# Side-chain replacements in a minibinder against sirohydrochlorin cobaltochelatase

The surface covered by this binder lies where helices, strands and their connecting loops meet on a sirohydrochlorin cobaltochelatase from Bacillota. The binder is a helical miniprotein of 64 residues.

Target sequence: MEKGLLIVGHGSRSLEAQSTFERVVNTVRQKISYPIVEGASMEFSQPNIPASVKKMVECGIDEILIIPYFLYEGIHIKEDIPRIIRELSDIYKNITFKMGQPIGLDSLLPELIVKRVSEMEERKSIEKRK

Starting binder sequence: NPAARGAGSPEFLENLRQLFRYAIAAGNDRKQLRFVRRVLRRALRAAESPERRRLLREVEAALQ

Predicted complex (target, then binder):
């Protein structure tokens, strides 16, 4: 059983935004034990979900875990990604697809906000002493 | 045919060659090399292929 990870972002016409997304994908690739980690975009950018899945399957992947890189549950998470997964399951009958929770519903994000505020208060306190 | 995916895909061998090249260029990334070895061994158990066996030998040598 060979497992792959697919990270799905919204996509953007901005090359800067897509480069940032690609850096996130690359960082996860370096940290996870999965042999194959790919990105895909819902709109505006390549590759899309079918293209990334085709590449992963053609490398010998048997199971694809899908993580939506979204802060909020919207139409893509509730409707579009599940529909695409169903269509791909019909094409690739021997491949298992599993969709995980979006990153926005994790306590780490509120904690990051709190951390950023503490850093700002620390800098302000240091400046006040000078 | 949907059943031709993975090892049955015409792109299978070339995609694994690319992964092998990237693993070597990354300083012998052992995670990637072991993955390529596993999928080649699985494919060869299903059907013998001189081209796949040649690549497997290269991957095994890199893992020594």
């Amino acid at each position: 059983m060979e497992k792959g990870l697919l990270i799905v972002g919204h996509g953007s016409r901005s090359l800067e935004a897509q480069s940032t997304f690609e850096r996130v994908v690359n960082t996860v690739r370096q940290k996870i034990s999965y042999p194959i980690v790919e990105g895909a975009s819902m709109e505006f950018s390549q590759p899309n979900i079918p293209a990334s899945v085709k590449k992963m399957v053609e490398c010998g992947i048997d199971e694809i875990l899908i993580i939506p890189y979204f802060l909020y549950e919207g139409i893509h998470i509730k409707e579009d990604i599940p529909r695409i997964i169903r269509e791909l399951s019909d094409i690739y009958k021997n491949i298992t697809f599993k969709m995980g929770q979006p990153i926005g519903l994790d306590s780490l994000l509120p904690e990051l906000i709190v951390k950023r505020v503490s850093e700002m208060e620390e800098r302000k306190s240091i400046e006040k002493r000078k | 045919n949907p059943a031709a995916r993975g090892a049955g895909s015409p792109e299978f061998l070339e995609n694994l060659r690319q992964l092998f090249r990237y693993a070597i260029a990354a300083g012998n990334d052992r995670k990637q090399l072991r993955f390529v070895r596993r999928v080649l061994r699985r494919a060869l158990r299903a059907a013998e292929s001189p081209e796949r066996r040649r690549l497997l030998r290269e991957v095994e040598a890199a893992l020594q």

Target residues P35, I36, C59 and I61 form a nonpolar patch, bordered by the acidic E2, E58 and D62 and by a loop running from I32 to P35. Every structure here is predicted and every effect rests on a computed score for the interface; neither is measured. Each mutant is compared with its parent, the best design up to that point.

## 1. Q32→M and R38→Y

In the starting binder, Q32 hydrogen-bonds to the backbone of target P35, and R38 forms a salt bridge with target E2. Replacing both is predicted to impair binding, so the parent is kept. The mutant cannot be placed reliably on the target, but neither new side chain seems suited to reproducing the original polar interaction.

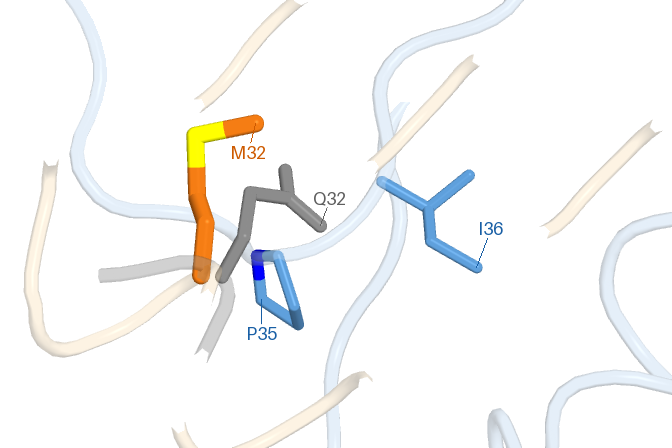
Q32→M beside target P35 and I36, with the old side chain gray, the new one orange and target residues blue. These views use one predicted model apiece and draw its polar contacts as dashes; the text counts only contacts that most of the models share.

## 2. F12→M, L16→P and L19→I

Binder F12, L16 and L19, all in helix 2, rest against target C59, and L19 also meets target I36. The triple replacement is computed to be unfavorable and is dropped. No dependable pose emerges; proline may disrupt the helix, although its effect is not isolated.

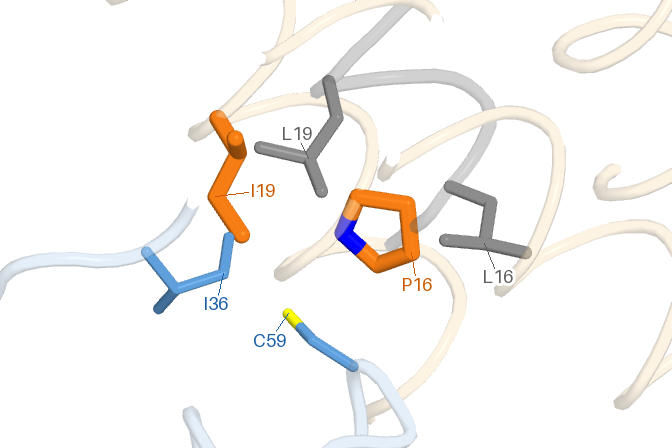
L19→I and L16→P with target I36 and C59.

## 3. R5→Q, S9→H and F35→Y

Binder R5 in helix 1 contacts target N94, and the loop residue S9 grazes target E58. F35, in binder helix 3, covers the nonpolar patch and target E2. Predicted affinity is lower for the mutant, and the parent stands. Its placement is too uncertain for contacts to explain the loss.

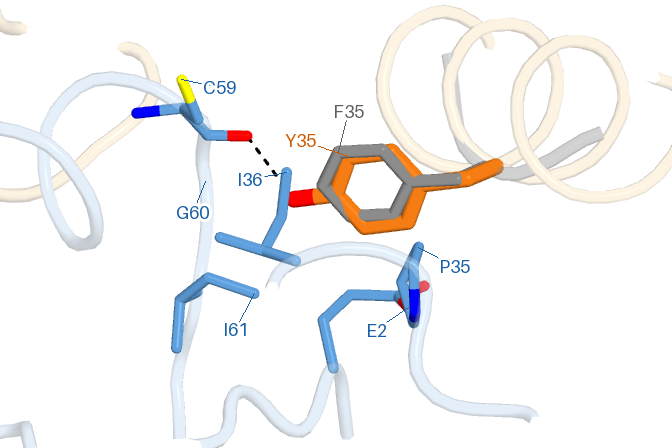
F35→Y among target E2, P35, I36, C59 and I61.

## 4. K31→T

K31 in binder helix 3 hydrogen-bonds to the target backbone at R29, I32 and Y34, and lies against target S33 and Y34. Threonine is predicted to improve binding, and this mutant becomes the parent.

T31 gives up those bonds and nestles against target S33, Y34 and P35. The binder shifts: its R5 pairs with target D62, its N15 moves from target C59 to K55, and its Y22 meets target R29. Binder E11 and R42 lose contacts with target E58 and G60, respectively. A shorter side chain plausibly lets the binder settle better against the loop.

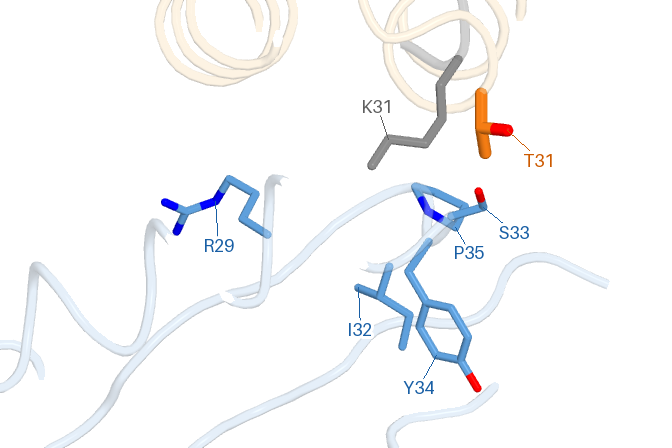
K31→T with target R29, I32, S33, Y34 and P35.

## 5. L16→V and D29→N

Binder L16 now only brushes target C59, while D29, in a binder loop, has no persistent partner. The mutant is superior by the score, and both replacements are carried forward. V16 makes no lasting contact, whereas N29 lightly touches target R29, Q30 and I32. Removing a negative charge may ease the approach to backbone carbonyls, but either replacement could be responsible.

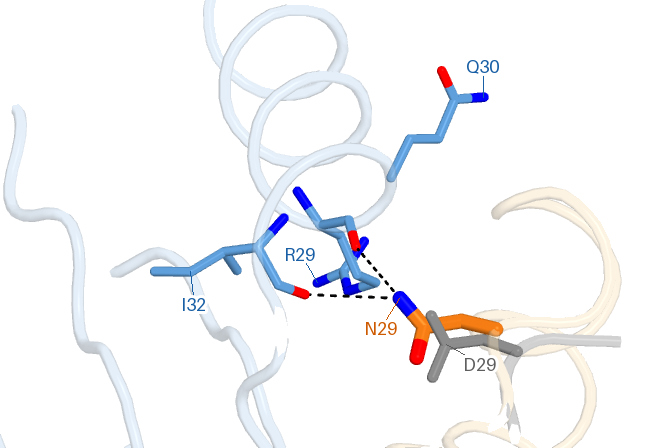
D29→N near target R29, Q30 and I32.

## 6. Y22→N

Y22 in binder helix 2 leans on target R29. With asparagine here, predicted affinity is higher, making this the new parent. N22 keeps the contact, while binder Q18 loses a hydrogen bond to target K55. The contacts do not explain the gain; a compact side chain may simply fit more easily beside the arginine.

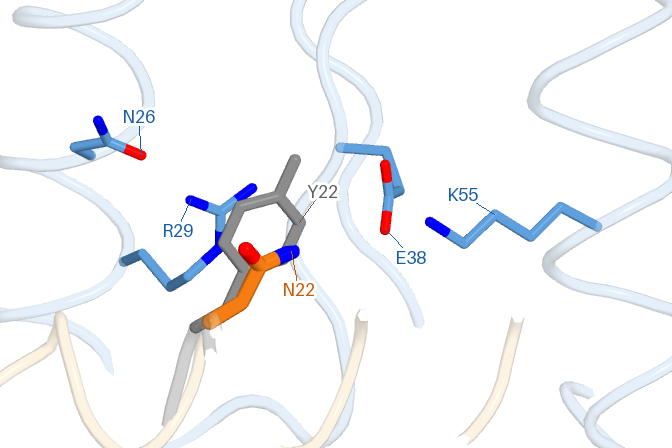
Y22→N with target N26, R29, E38 and K55.

## 7. N22→Q, A26→N and T31→E

Binder N22 and A26 in helix 2 both contact target R29, A26 also meets target Q30, and binder T31 lies along target S33 to P35. The combination is computed to be unfavorable and is discarded.

Q22 retains its contact and binder N26 bonds to the backbone of target R29, but E31 only skims target S33. Binder N29 loses hydrogen bonds that it makes in the parent to the backbone of target R29 and I32, and binder Q32 loses one to target R29. The larger side chains may unsettle this network.

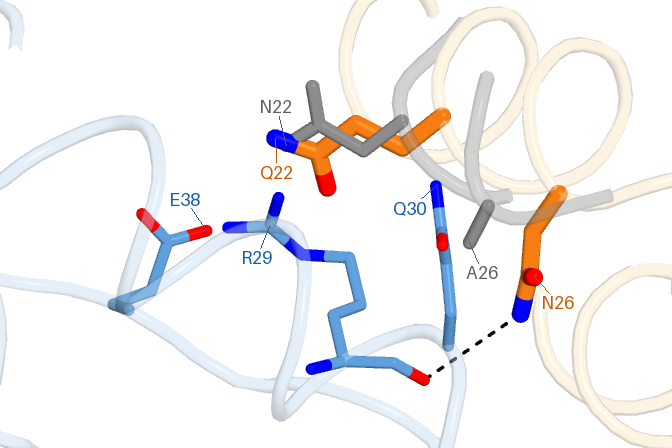
A26→N and N22→Q with target R29, Q30 and E38.

## 8. G6→A, Q18→R and R41→Q

Binder G6 in helix 1 and R41 in helix 3 lack stable target contacts, and Q18 in helix 2 just reaches target K55. Together the replacements are predicted to improve binding, and all enter the parent.

A6 rests on target E58, and R18 forms a salt bridge with target E38 despite the nearby positive charge of target K55. Q41 remains unengaged. Binder N15 and R42 gain hydrogen bonds to the target backbone at K55 and C59, respectively. The charge pair and added packing are likely contributors, though neither is tested alone.

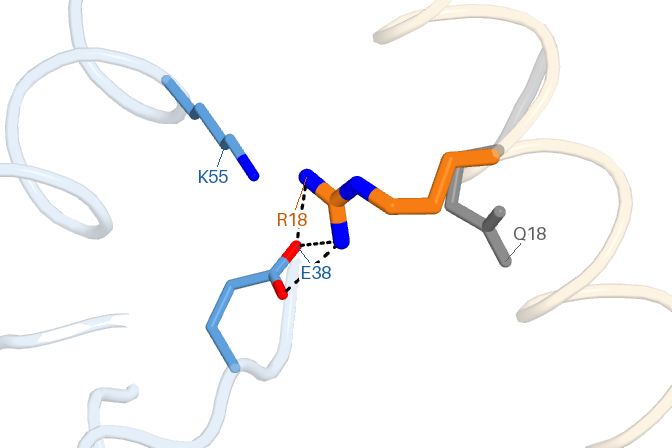
Q18→R with target E38 and K55.

## 9. A3→Y and F35→Y

A3 in binder helix 1 grazes target V57, E58 and G60, while binder F35 sits on target E2, P35, C59 and I61. Predicted affinity is far lower, so the parent is retained.

Y3 lies across target E58 to G60. Y35 keeps the ring's contacts and hydrogen-bonds to the backbone of target C59, as binder R42 loses its own bond there. Burying a hydroxyl in a nonpolar site may cost more than the bond repays, although the bulk of Y3 could also matter.

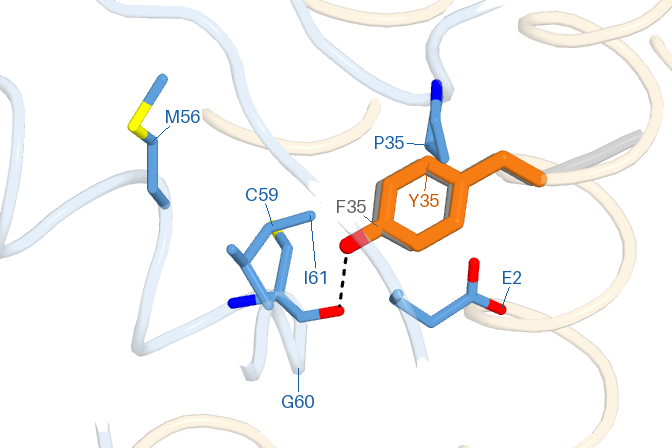
F35→Y among target E2, P35, C59 and I61.

## 10. L19→V, A25→G and R42→F

Binder L19 spans target I36 and C59, A25 in helix 2 has no regular partner, and R42 in helix 3 bonds to the backbone of target C59. This mutant is markedly inferior by the score and is set aside.

V19 reaches only target I36, and F42 disengages. The G25 backbone bonds to target N26, while binder N15 trades target K55 for E58. Thinner coverage of the patch, lost bonds and a helix loosened by glycine are all possible causes.

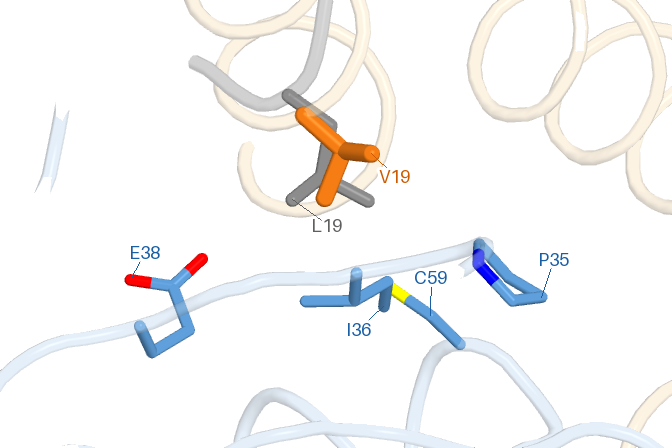
L19→V with target P35, I36, E38 and C59.

## 11. R54→E

R54 in binder helix 4 makes no sustained contact with the target. The charge reversal is computed to be about neutral, and the parent is unchanged. E54 likewise finds no partner, consistent with a position outside the interface.

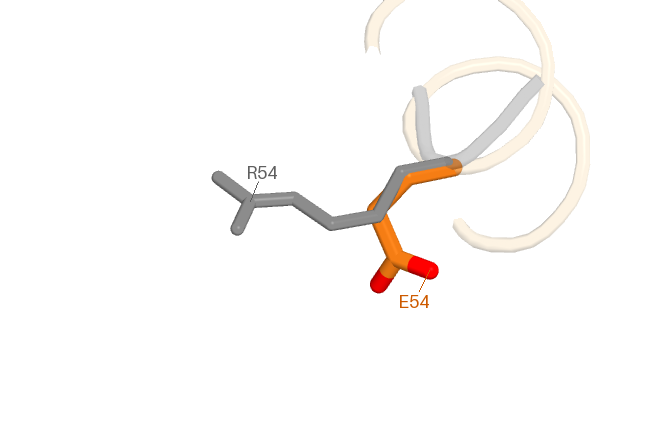
R54→E, with no target residue near enough to be drawn.

## 12. A3→M and A25→D

Binder A3 sits at the fringe of target V57, E58 and G60, and binder A25 is unengaged. Predicted affinity is essentially unchanged, so the pair is not adopted. M3 settles on target C59 and D25 brushes target N26, peripheral contacts that apparently add little.

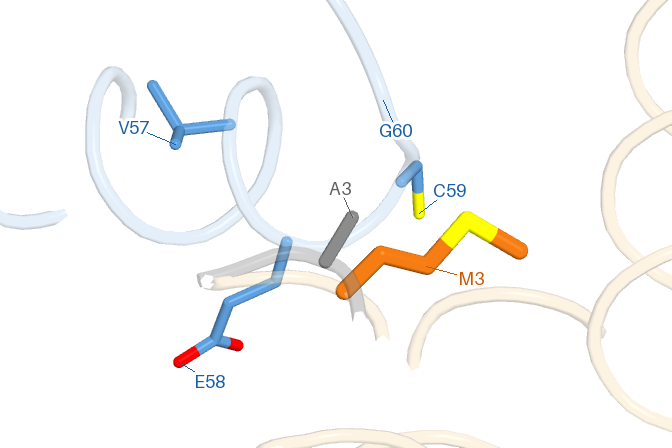
A3→M beside target V57, E58, C59 and G60.

## 13. N22→R and F35→V

Binder N22 adjoins target R29, and binder F35 occupies the nonpolar patch. The replacements are predicted to impair binding severely and are rejected.

The binder adopts a different pose, with R22 contacting target E2 and G60 and forming a salt bridge with target D62. V35 touches only target C59. Valine may be too small to anchor the original arrangement, and arginine may be drawn toward the acidic border.

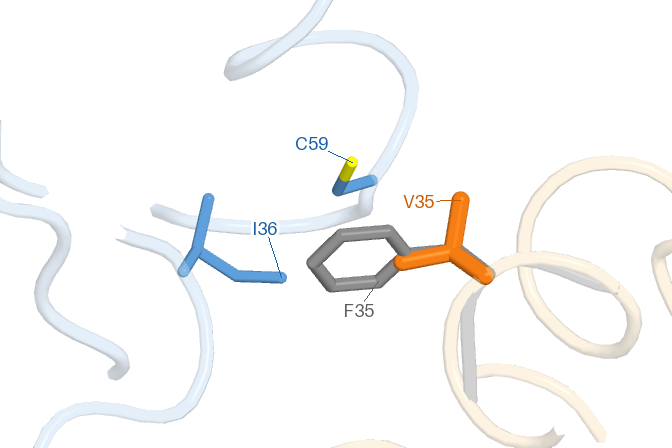
F35→V with target I36 and C59, the parent superimposed on the new pose.

## 14. R18→Q, N22→R and Q32→R

Binder R18 pairs with target E38, and binder N22 contacts target R29. Binder Q32 bonds to the target backbone at R29 and Y34 and touches target P35. The mutant is computed to be strongly unfavorable, leaving the parent in place.

Q18 hydrogen-bonds to target K55, and R32 adds a backbone bond at target I32. R22 takes over the salt bridge but lies close to target R29 and K55, while binder N15 and A26 lose contacts. Repulsion between like charges plausibly outweighs the new bonds.

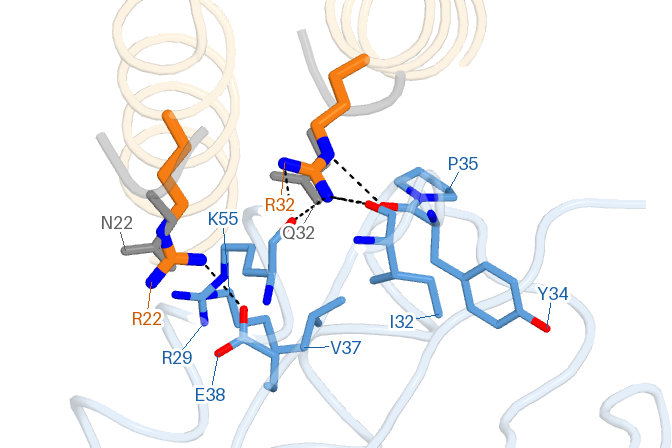
Q32→R and N22→R with target R29, I32, Y34, E38 and K55.

## 15. A3→M, A25→D and A46→I

Of these binder alanines, only A3 reaches the target, lightly, around E58; A25 and the helix 3 residue A46 have no consistent partner. Predicted affinity is higher, and all three replacements are kept.

Binder M3 and P2 now rest on target E58, and D25 skims target N26 and Q30. Only A46→I distinguishes this design from mutant 12, so it makes the difference in this background. Since I46 has no stable target contact, its effect is presumably indirect, perhaps through packing within the binder.

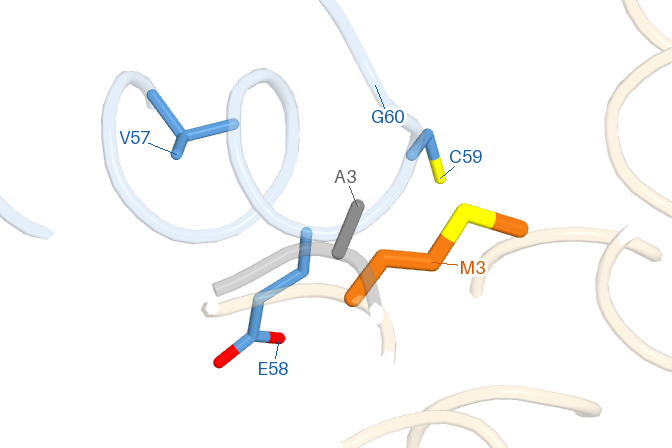
A3→M with target V57, E58, C59 and G60.

## 16. N22→W, Q32→F and F35→Y

Binder N22 meets target R29, binder Q32 bonds to the target backbone at R29 and Y34, and binder F35 covers the patch. By the score the mutant is far inferior, and the parent remains. No trustworthy pose is available, but phenylalanine cannot supply glutamine's hydrogen bonds, and the other two rings may fit poorly.

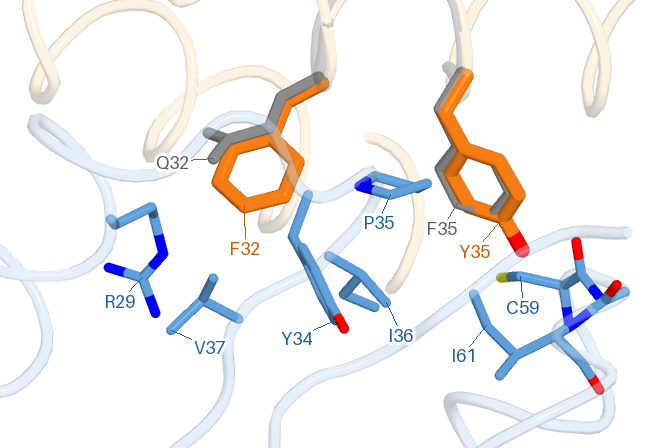
F35→Y and Q32→F near target R29, Y34, P35 and C59, the mutant superimposed on the parent's pose.

## The resulting design and the preferences of this surface

Mutant 15 is the best design overall, with a predicted affinity far higher than that of the start and a confidently modelled interface. It carries A3→M, G6→A, L16→V, Q18→R, Y22→N, A25→D, D29→N, K31→T, R41→Q and A46→I.

Final binder sequence: NPMARAAGSPEFLENVRRLFRNAIDAGNNRTQLRFVRRVLQRALRIAESPERRRLLREVEAALQ

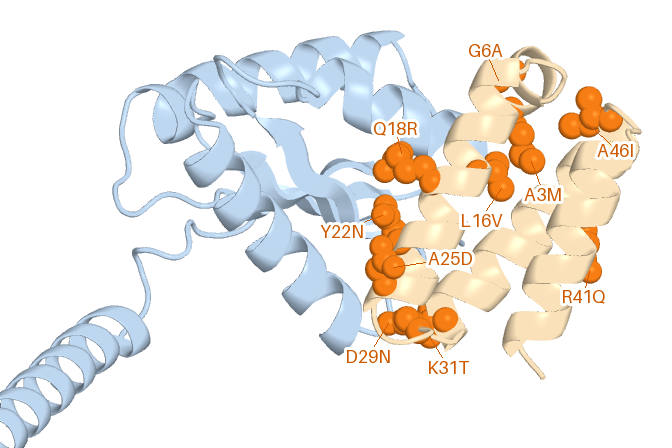
The final complex, with the target pale blue, the binder pale orange and side chains that differ from the start as orange spheres.

The predictions favor a nonpolar center, with binder F35 and L19 covering target P35, I36, C59 and I61. Beside it they favor compact side chains at binder positions 22 and 31, each supported by a single replacement, and amides at 29 and 32 that hydrogen-bond to the target backbone. Binder R18 and R38 complement target E38 and E2, while the nonpolar P2, M3 and A6 of helix 1 lie against target E58.

The evidence on what to avoid comes mostly from combined replacements and is less certain. The predictions disfavor designs with tyrosine or valine at binder position 35, a shortened side chain at 19, bulky or positive residues at 22, long charged residues at 31, loss of glutamine at 32, or proline or glycine introduced into helix 2. On this surface, a close fit appears to count for more than an additional hydrogen bond.